User: The target is hemerythrin from Clostridiaceae: MFRWDEVFSCKIARFDEQHRQLFLLANTLLDIIKSDQNADHYDEIVAALNALKDYTVHHFHAEESLMEQYGYPKLMSHRMQHKRFLAKVQEMLDQDVDQNQAEVSMELLTFLADWIQKHIMEVDSQYGAYLNDKGIY

The starting nanobody, numbered sequentially like the target, is: QVQLQESGGGLVQPGGSLRLSCAASGSISSIYAVGWYRQAPGKQREPVAISLSNGYTAYAEPVKGRFTISRDNAQNKVYLQMNSLKPEDTAVYYCWLQSGGLGDESWGQGTQVTVSS

Modelled complex:
Amino acid sequence: MFRWDEVFSCKIARFDEQHRQLFLLANTLLDIIKSDQNADHYDEIVAALNALKDYTVHHFHAEESLMEQYGYPKLMSHRMQHKRFLAKVQEMLDQDVDQNQAEVSMELLTFLADWIQKHIMEVDSQYGAYLNDKGIY
Amino acid sequence: QVQLQESGGGLVQPGGSLRLSCAASGSISSIYAVGWYRQAPGKQREPVAISLSNGYTAYAEPVKGRFTISRDNAQNKVYLQMNSLKPEDTAVYYCWLQSGGLGDESWGQGTQVTVSS
Repeated sequence: MFRWDEVFSCKIARFDEQHRQLFLLANTLLDIIKSDQNADHYDEIVAALNALKDYTVHHFHAEESLMEQYGYPKLMSHRMQHKRFLAKVQEMLDQDVDQNQAEVSMELLTFLADWIQKHIMEVDSQYGAYLNDKGIY
Repeated sequence: QVQLQESGGGLVQPGGSLRLSCAASGSISSIYAVGWYRQAPGKQREPVAISLSNGYTAYAEPVKGRFTISRDNAQNKVYLQMNSLKPEDTAVYYCWLQSGGLGDESWGQGTQVTVSS
């Protein structure tokens, strides 16, 4: 389970809200994977993965747009990290989820969780400090 | 461009019920998720309920068993049935919609719910 904590705050209220939304969508996927139903969860897993991927794209565009607006020096490095992450997500989505839905979904979720937490803690906090110096909170 | 309009908020006594409605209008290409959020005075806006494109629903722990999200796709409406209301449910409630294509999200203006003991 991905629990929000103030340690994840990048000190930009808009992006903290979007990071919390990413945690919500990731937890929704986790709940589906861990469901006690013996039924096929394919439609639910696909819906949750699509929502999570789509929101991630939304969030990345919002971050990059604000970084560009305020001349953040590491914008291009940030864009590259975002691009590599999305390419990996797409690669994992191209696997046959129906045949291996629990295993593939848990592998993807573990990757997303690790990447999101590290990216927020280590990378996003840096642009938060930069923007705070510009008066953006 | 999607526009959201909430209605159905108001003042209610503890233990009462309210049904919030959210009307979606504009050009809606793909809906990945819809949801309800709330913001109490001095607090961050927090999720209450979410419904995915396939109808799967999830709820925040404080409202499980009391609140139900539903939708009417023919009328482009989203509902939140709130039962057994408590003073801590007092907040501005926002409708939220995630549409695909451009990774867009839309928010309503909010509707006030006040539960007064």

All structures and binding effects here are computed, not measured.

What do the binder swaps p.Tyr32Arg and p.Gln98Leu do?

Model: Tyr32 in CDR1 lies against target Asn50, Ala51 and Asp54. Gln98 in CDR3 hydrogen-bonds to target Asp54 and the Ala51 backbone, and touches Tyr55. The pair is predicted to improve binding and becomes the parent, the basis for further swaps. Arg32 keeps target Asn50 and forms a salt bridge with Asp54, while Leu98 rests on Ala51 and Tyr55. Charge pairing and nonpolar packing may outweigh the lost hydrogen bonds, including one from binder Gly103 to target His58.

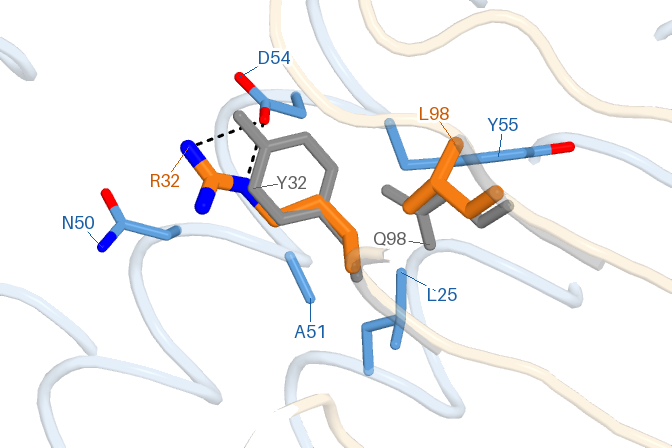
The swaps p.Tyr32Arg and p.Gln98Leu, old side chains gray and new ones orange, with target Ala51, Asp54 and Tyr55 in blue. Only one of the repeated predictions is pictured each time, with dashes for its possible hydrogen bonds; the description keeps to bonds found in a majority of the models.

User: What about p.Asn54Ser with p.Leu98Ser?

Model: Asn54 in CDR2 touches target Glu44 and Ala47, and Leu98 covers Ala51 and Tyr55. This design comes out far behind in the prediction and has no reliable pose. Two small polar serines may leave too little packing.

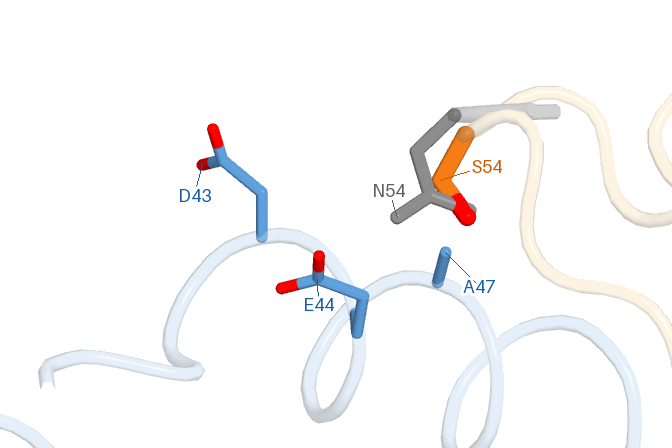
The p.Asn54Ser swap with target Asp43, Glu44 and Ala47.

User: And p.Leu52Ile with p.Gly101Asp?

Model: Leu52 in CDR2 sits on target Ala47 and Ala48, while Gly101 in CDR3 grazes Asp54. The pair is predicted to be very damaging, and the binder cannot be placed with confidence. Target Asp54 might repel the new aspartate, or isoleucine's branching might fit poorly.

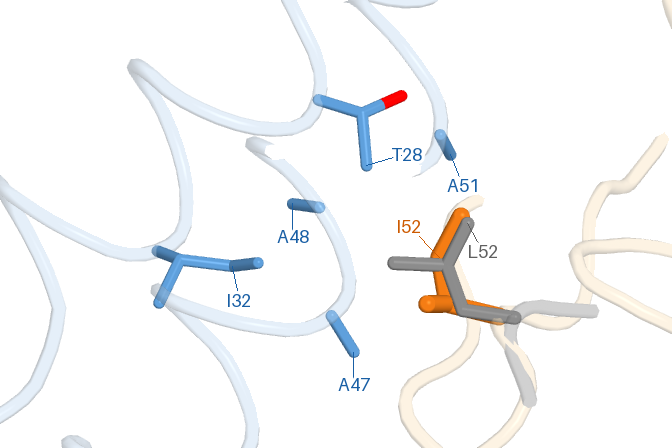
The p.Leu52Ile swap with target Ala47, Ala48 and Ala51.

User: How does p.Leu102Tyr fare?

Model: Leu102 in CDR3 only brushes target Val57. The swap is predicted to be tolerated, without gain, so the parent stays. Tyr102 skims target Asp54, Val57 and His58, probably too lightly to matter.

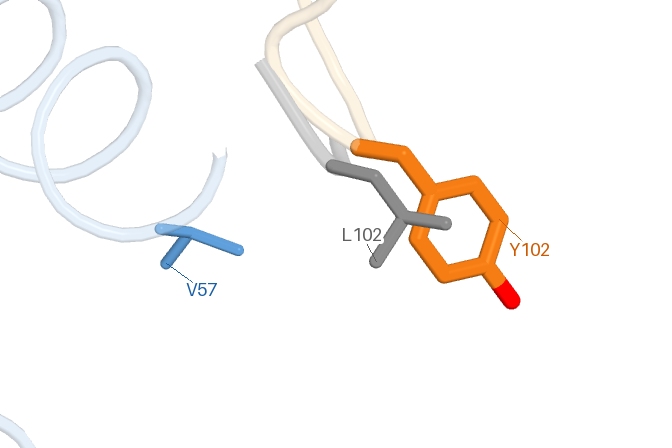
The p.Leu102Tyr swap beside target Val57.

User: What happens with p.Leu102Phe and p.Glu105Thr?

Model: Leu102 has that faint contact with target Val57, while Glu105 in CDR3 leans on and hydrogen-bonds to target His58. The design is a much poorer predicted binder, with no dependable pose. Since another aromatic residue is tolerated at 102, losing the glutamate is the likelier cause, though it is not isolated.

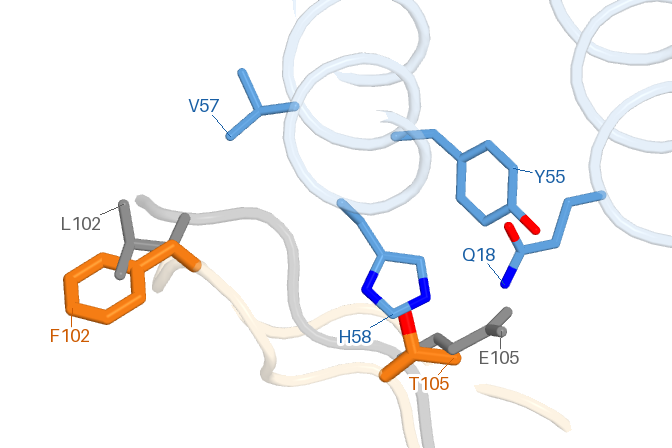
The swaps p.Leu102Phe and p.Glu105Thr laid onto the parent's pose, with target Tyr55, Val57 and His58.

User: What does p.Tyr56Leu do?

Model: Tyr56 in CDR2 spans target Thr28, Ile32 and Glu44. The swap is predicted to impair binding, so the parent stands. Leu56 reaches only target Ala48. Binder Pro47 and Ala58 gain contacts, but Arg32, Tyr37 and Leu52 lose some. In this setting, leucine seems too small to replace the ring.

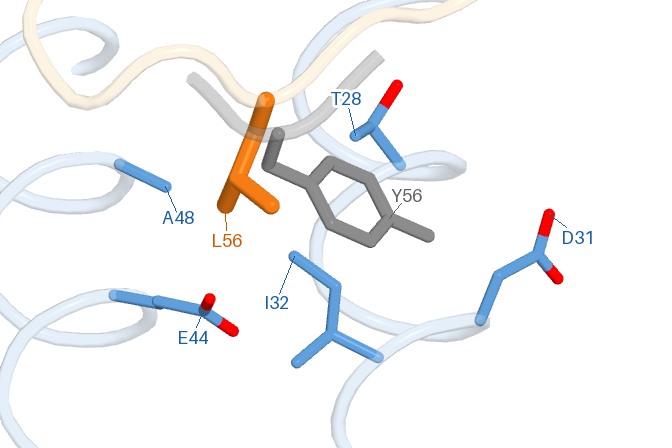
The p.Tyr56Leu swap with target Thr28, Ile32, Glu44 and Ala48.

User: And p.Leu52Trp, p.Tyr56Leu and p.Leu102Ile together?

Model: Leu52 touches target Ala47 and Ala48, Tyr56 covers target Thr28, Ile32 and Glu44, and Leu102 grazes target Val57. This design comes out far ahead in the prediction and becomes the parent. Trp52 reaches across target Leu25, Ala51, Asp54 and Tyr55. Leu56 takes over the two alanines, and Ile102 meets target His61. Binder Asn54 gains a hydrogen bond to the target's Ala47 backbone, while binder Tyr37 loses target Gln21. Tryptophan plausibly fills space between the helices and changes what position 56 needs, which would explain why a swap unfavorable alone fits here. No single swap can take the credit.

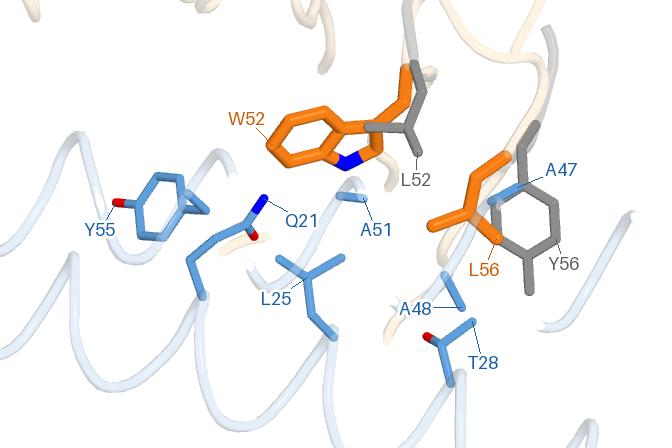
The swaps p.Leu52Trp and p.Tyr56Leu, the old binder laid onto the new pose, with target Leu25, Ala47, Ala48, Ala51 and Tyr55.

User: What about p.Leu56Phe with p.Leu98Gly?

Model: Leu56 rests on target Ala47 and Ala48, and Leu98 now lies against target His58. The pair is predicted to impair binding severely and is dropped. The pose shifts: Phe56 adds target Leu25, Thr28 and Ala51, but Gly98 makes no lasting contact. Glycine may leave a gap or loosen CDR3, or the new ring may crowd binder Trp52.

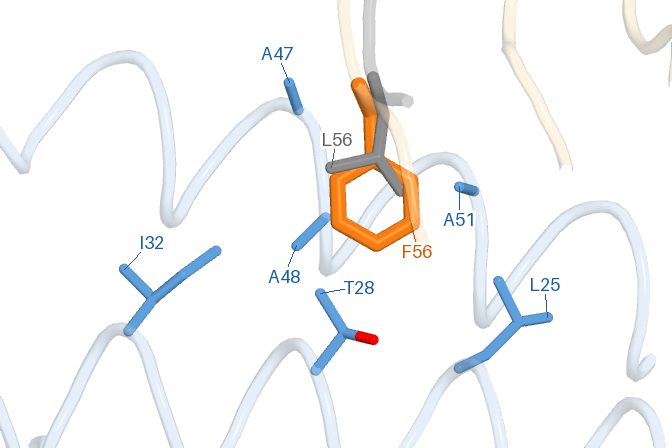
The p.Leu56Phe swap with target Leu25, Thr28, Ala47, Ala48 and Ala51.

User: How do p.Ile50Met, p.Leu56His and p.Tyr59Val fare?

Model: All lie in CDR2. Ile50 lightly touches target Gln21 and Leu24, Leu56 covers target Ala47 and Ala48, and Tyr59 brushes target Leu24. The combination is predicted to be highly damaging and yields no trustworthy pose. Polar histidine may suit the alanine patch poorly, but the effects cannot be separated.

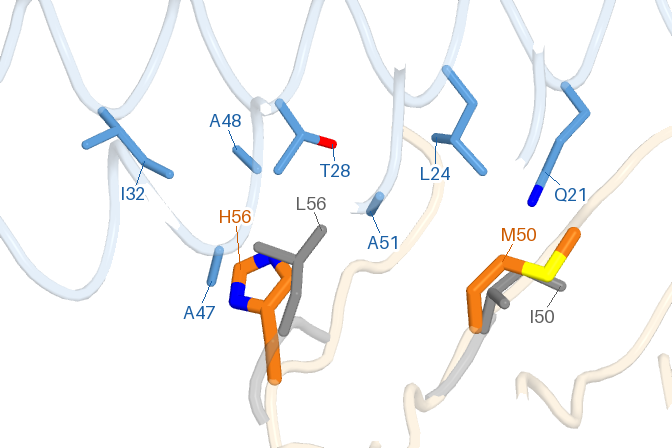
The swaps p.Leu56His and p.Ile50Met laid onto the parent's pose, with target Gln21, Leu24, Ala47 and Ala48.

User: And p.Thr57Asp with p.Gly103Arg?

Model: Thr57 in CDR2 just reaches target Thr28, and the backbone of Gly103 in CDR3 hydrogen-bonds to target His58 in this parent. In the prediction, the design falls well behind, its placement uncertain. Bulky arginine might disturb the loop, or either new charge might be unwelcome.

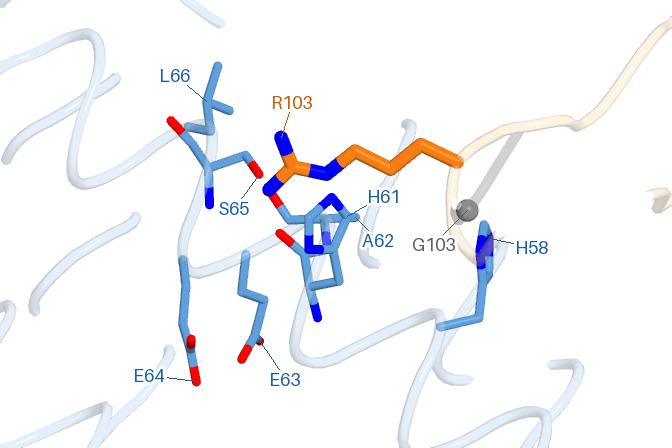
The p.Gly103Arg swap laid onto the parent's pose, with target His58, His61 and Ala62.

User: What does p.Trp52Met do?

Model: Trp52 contacts target Leu25, Ala51, Asp54 and Tyr55. Methionine makes a far poorer predicted binder, so tryptophan stays. No convincing pose emerges. This swap isolates the position and suggests that hydrophobicity alone is insufficient: the broad, rigid ring probably matters.

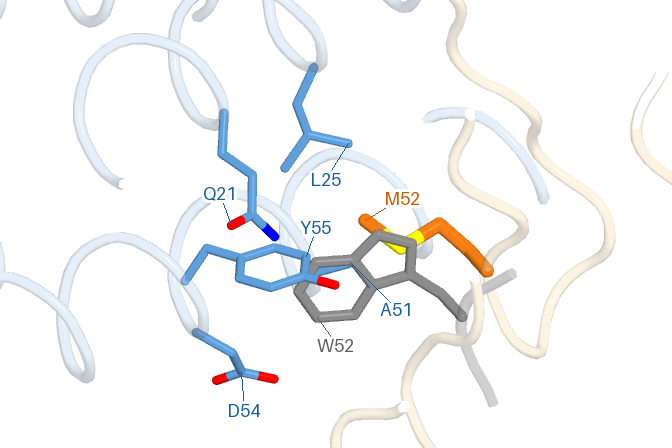
The p.Trp52Met swap with target Leu25, Ala51, Asp54 and Tyr55.

User: What about p.Gly103Ser?

Model: Gly103 makes its backbone hydrogen bond to target His58. Predicted binding is essentially unchanged, and the parent is kept. Ser103 only skims target His58 and His61, so neither glycine nor that bond appears essential.

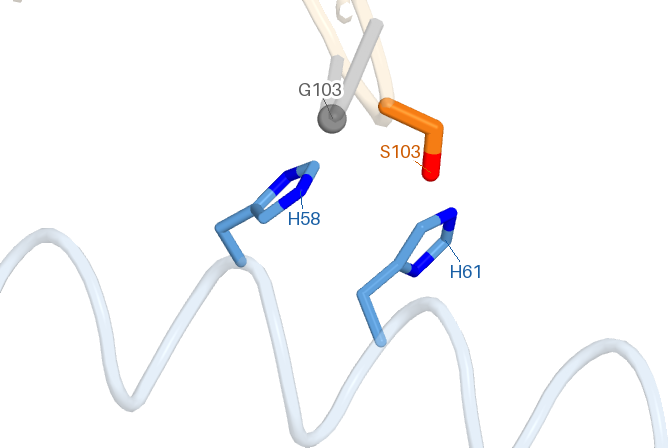
The p.Gly103Ser swap with target His58 and His61.

User: How does p.Asn54Tyr fare?

Model: Binder Asn54 touches target Ala47 and hydrogen-bonds to its backbone. The swap is predicted to be advantageous, giving a new parent. Tyr54 lies along target Ala47, Asn50, Ala51 and Asp54, and hydrogen-bonds to that aspartate. Binder Tyr37 also regains its bond to target Gln21. The ring likely helps by covering more helix while offering a hydroxyl to the carboxylate.

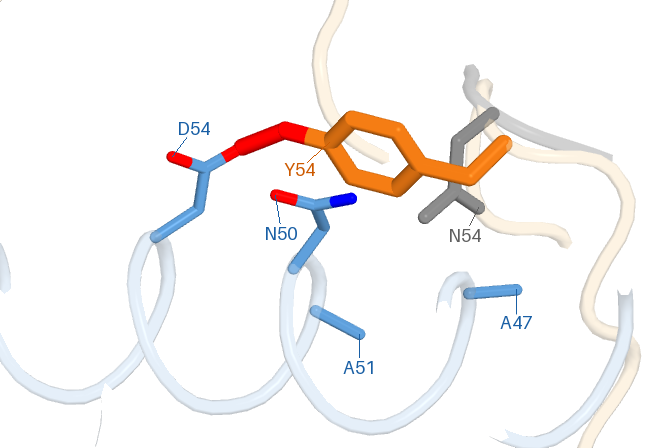
The p.Asn54Tyr swap with target Ala47, Asn50, Ala51 and Asp54.

User: And p.Ala58Gly with p.Leu98Glu?

Model: Ala58 in CDR2 sits against target Leu24 and Thr28, and Leu98 against target His58. The design comes out behind in the prediction and is not kept. Gly58 scarcely reaches its partners, while Glu98 still meets the histidine. Binder Trp52 trades target Tyr55 for Leu24 and a hydrogen bond to Gln21. The cost may come from the missing methyl group or from placing a negative charge near target Asp54.

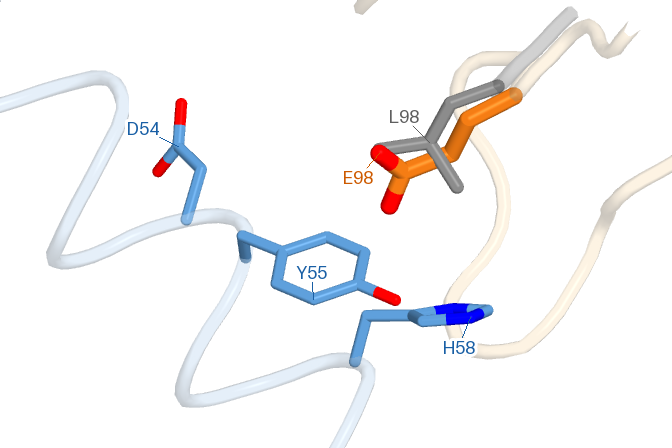
The p.Leu98Glu swap with target Asp54, Tyr55 and His58.

User: What happens with p.Ala58Pro, p.Ile102Leu and p.Asp104Val?

Model: Ala58 touches target Leu24 and Thr28, Ile102 meets target His61, and Asp104 in CDR3 has no stable target partner. The trio is predicted to be tolerated but no better, so the parent remains. Pro58 keeps alanine's contacts, Leu102 grazes target Val57 and His58, and Val104 stays unengaged. Binder Tyr37 loses its bond to target Gln21. Preserved packing at 58 and peripheral changes elsewhere may explain the tie.

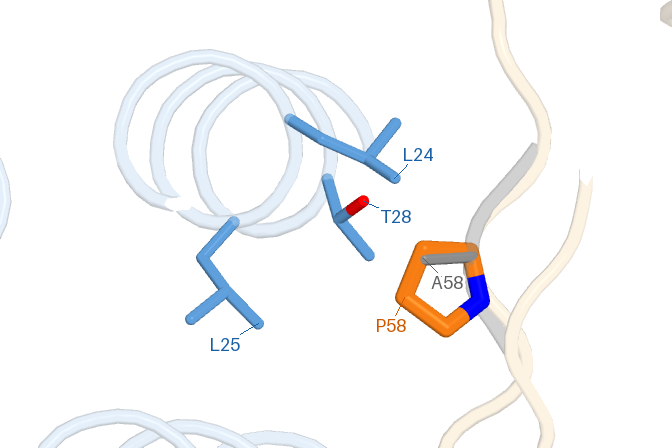
The p.Ala58Pro swap with target Leu24, Leu25 and Thr28.

User: Which design is best overall?

Model: The one carrying p.Tyr32Arg, p.Leu52Trp, p.Asn54Tyr, p.Tyr56Leu, p.Gln98Leu and p.Leu102Ile. It is a far better predicted binder than the start, with a confidently modelled interface.

Its sequence is: QVQLQESGGGLVQPGGSLRLSCAASGSISSIRAVGWYRQAPGKQREPVAISWSYGLTAYAEPVKGRFTISRDNAQNKVYLQMNSLKPEDTAVYYCWLLSGGIGDESWGQGTQVTVSS

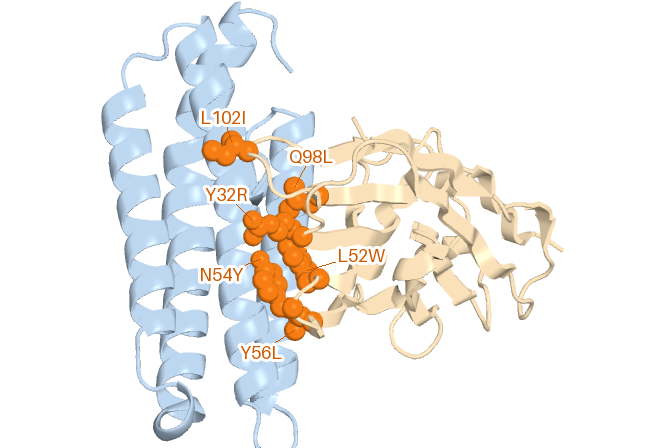
The whole final complex, target pale blue and binder pale orange, with side chains that differ from the start as orange spheres.

User: What does this target want from a binder?

Model: The predictions favor a CDR2 that covers the target's helices with rings and nonpolar side chains. The clearest evidence is for tryptophan at 52, against target Leu25, Ala51 and Tyr55, and tyrosine at 54, bonding to target Asp54. Leucine at 56 suits target Ala47 and Ala48 in designs with Trp52, but trails tyrosine when 52 is leucine.

Combined swaps give less direct support for arginine at 32, pairing with target Asp54, and for leucine at 98 and glutamate at 105, both against target His58. Alanine or proline fits at 58. In the modelled framework, Arg45 and Lys64 add salt bridges to target Glu17 and Asp31. Position 102 appears permissive, and 103 accepts serine.

The predictions argue against replacing Trp52 with methionine. More tentatively, since these come with other swaps, they disfavor small or acidic residues at 98, histidine at 56, threonine at 105, and new charges at 57, 101 or 103.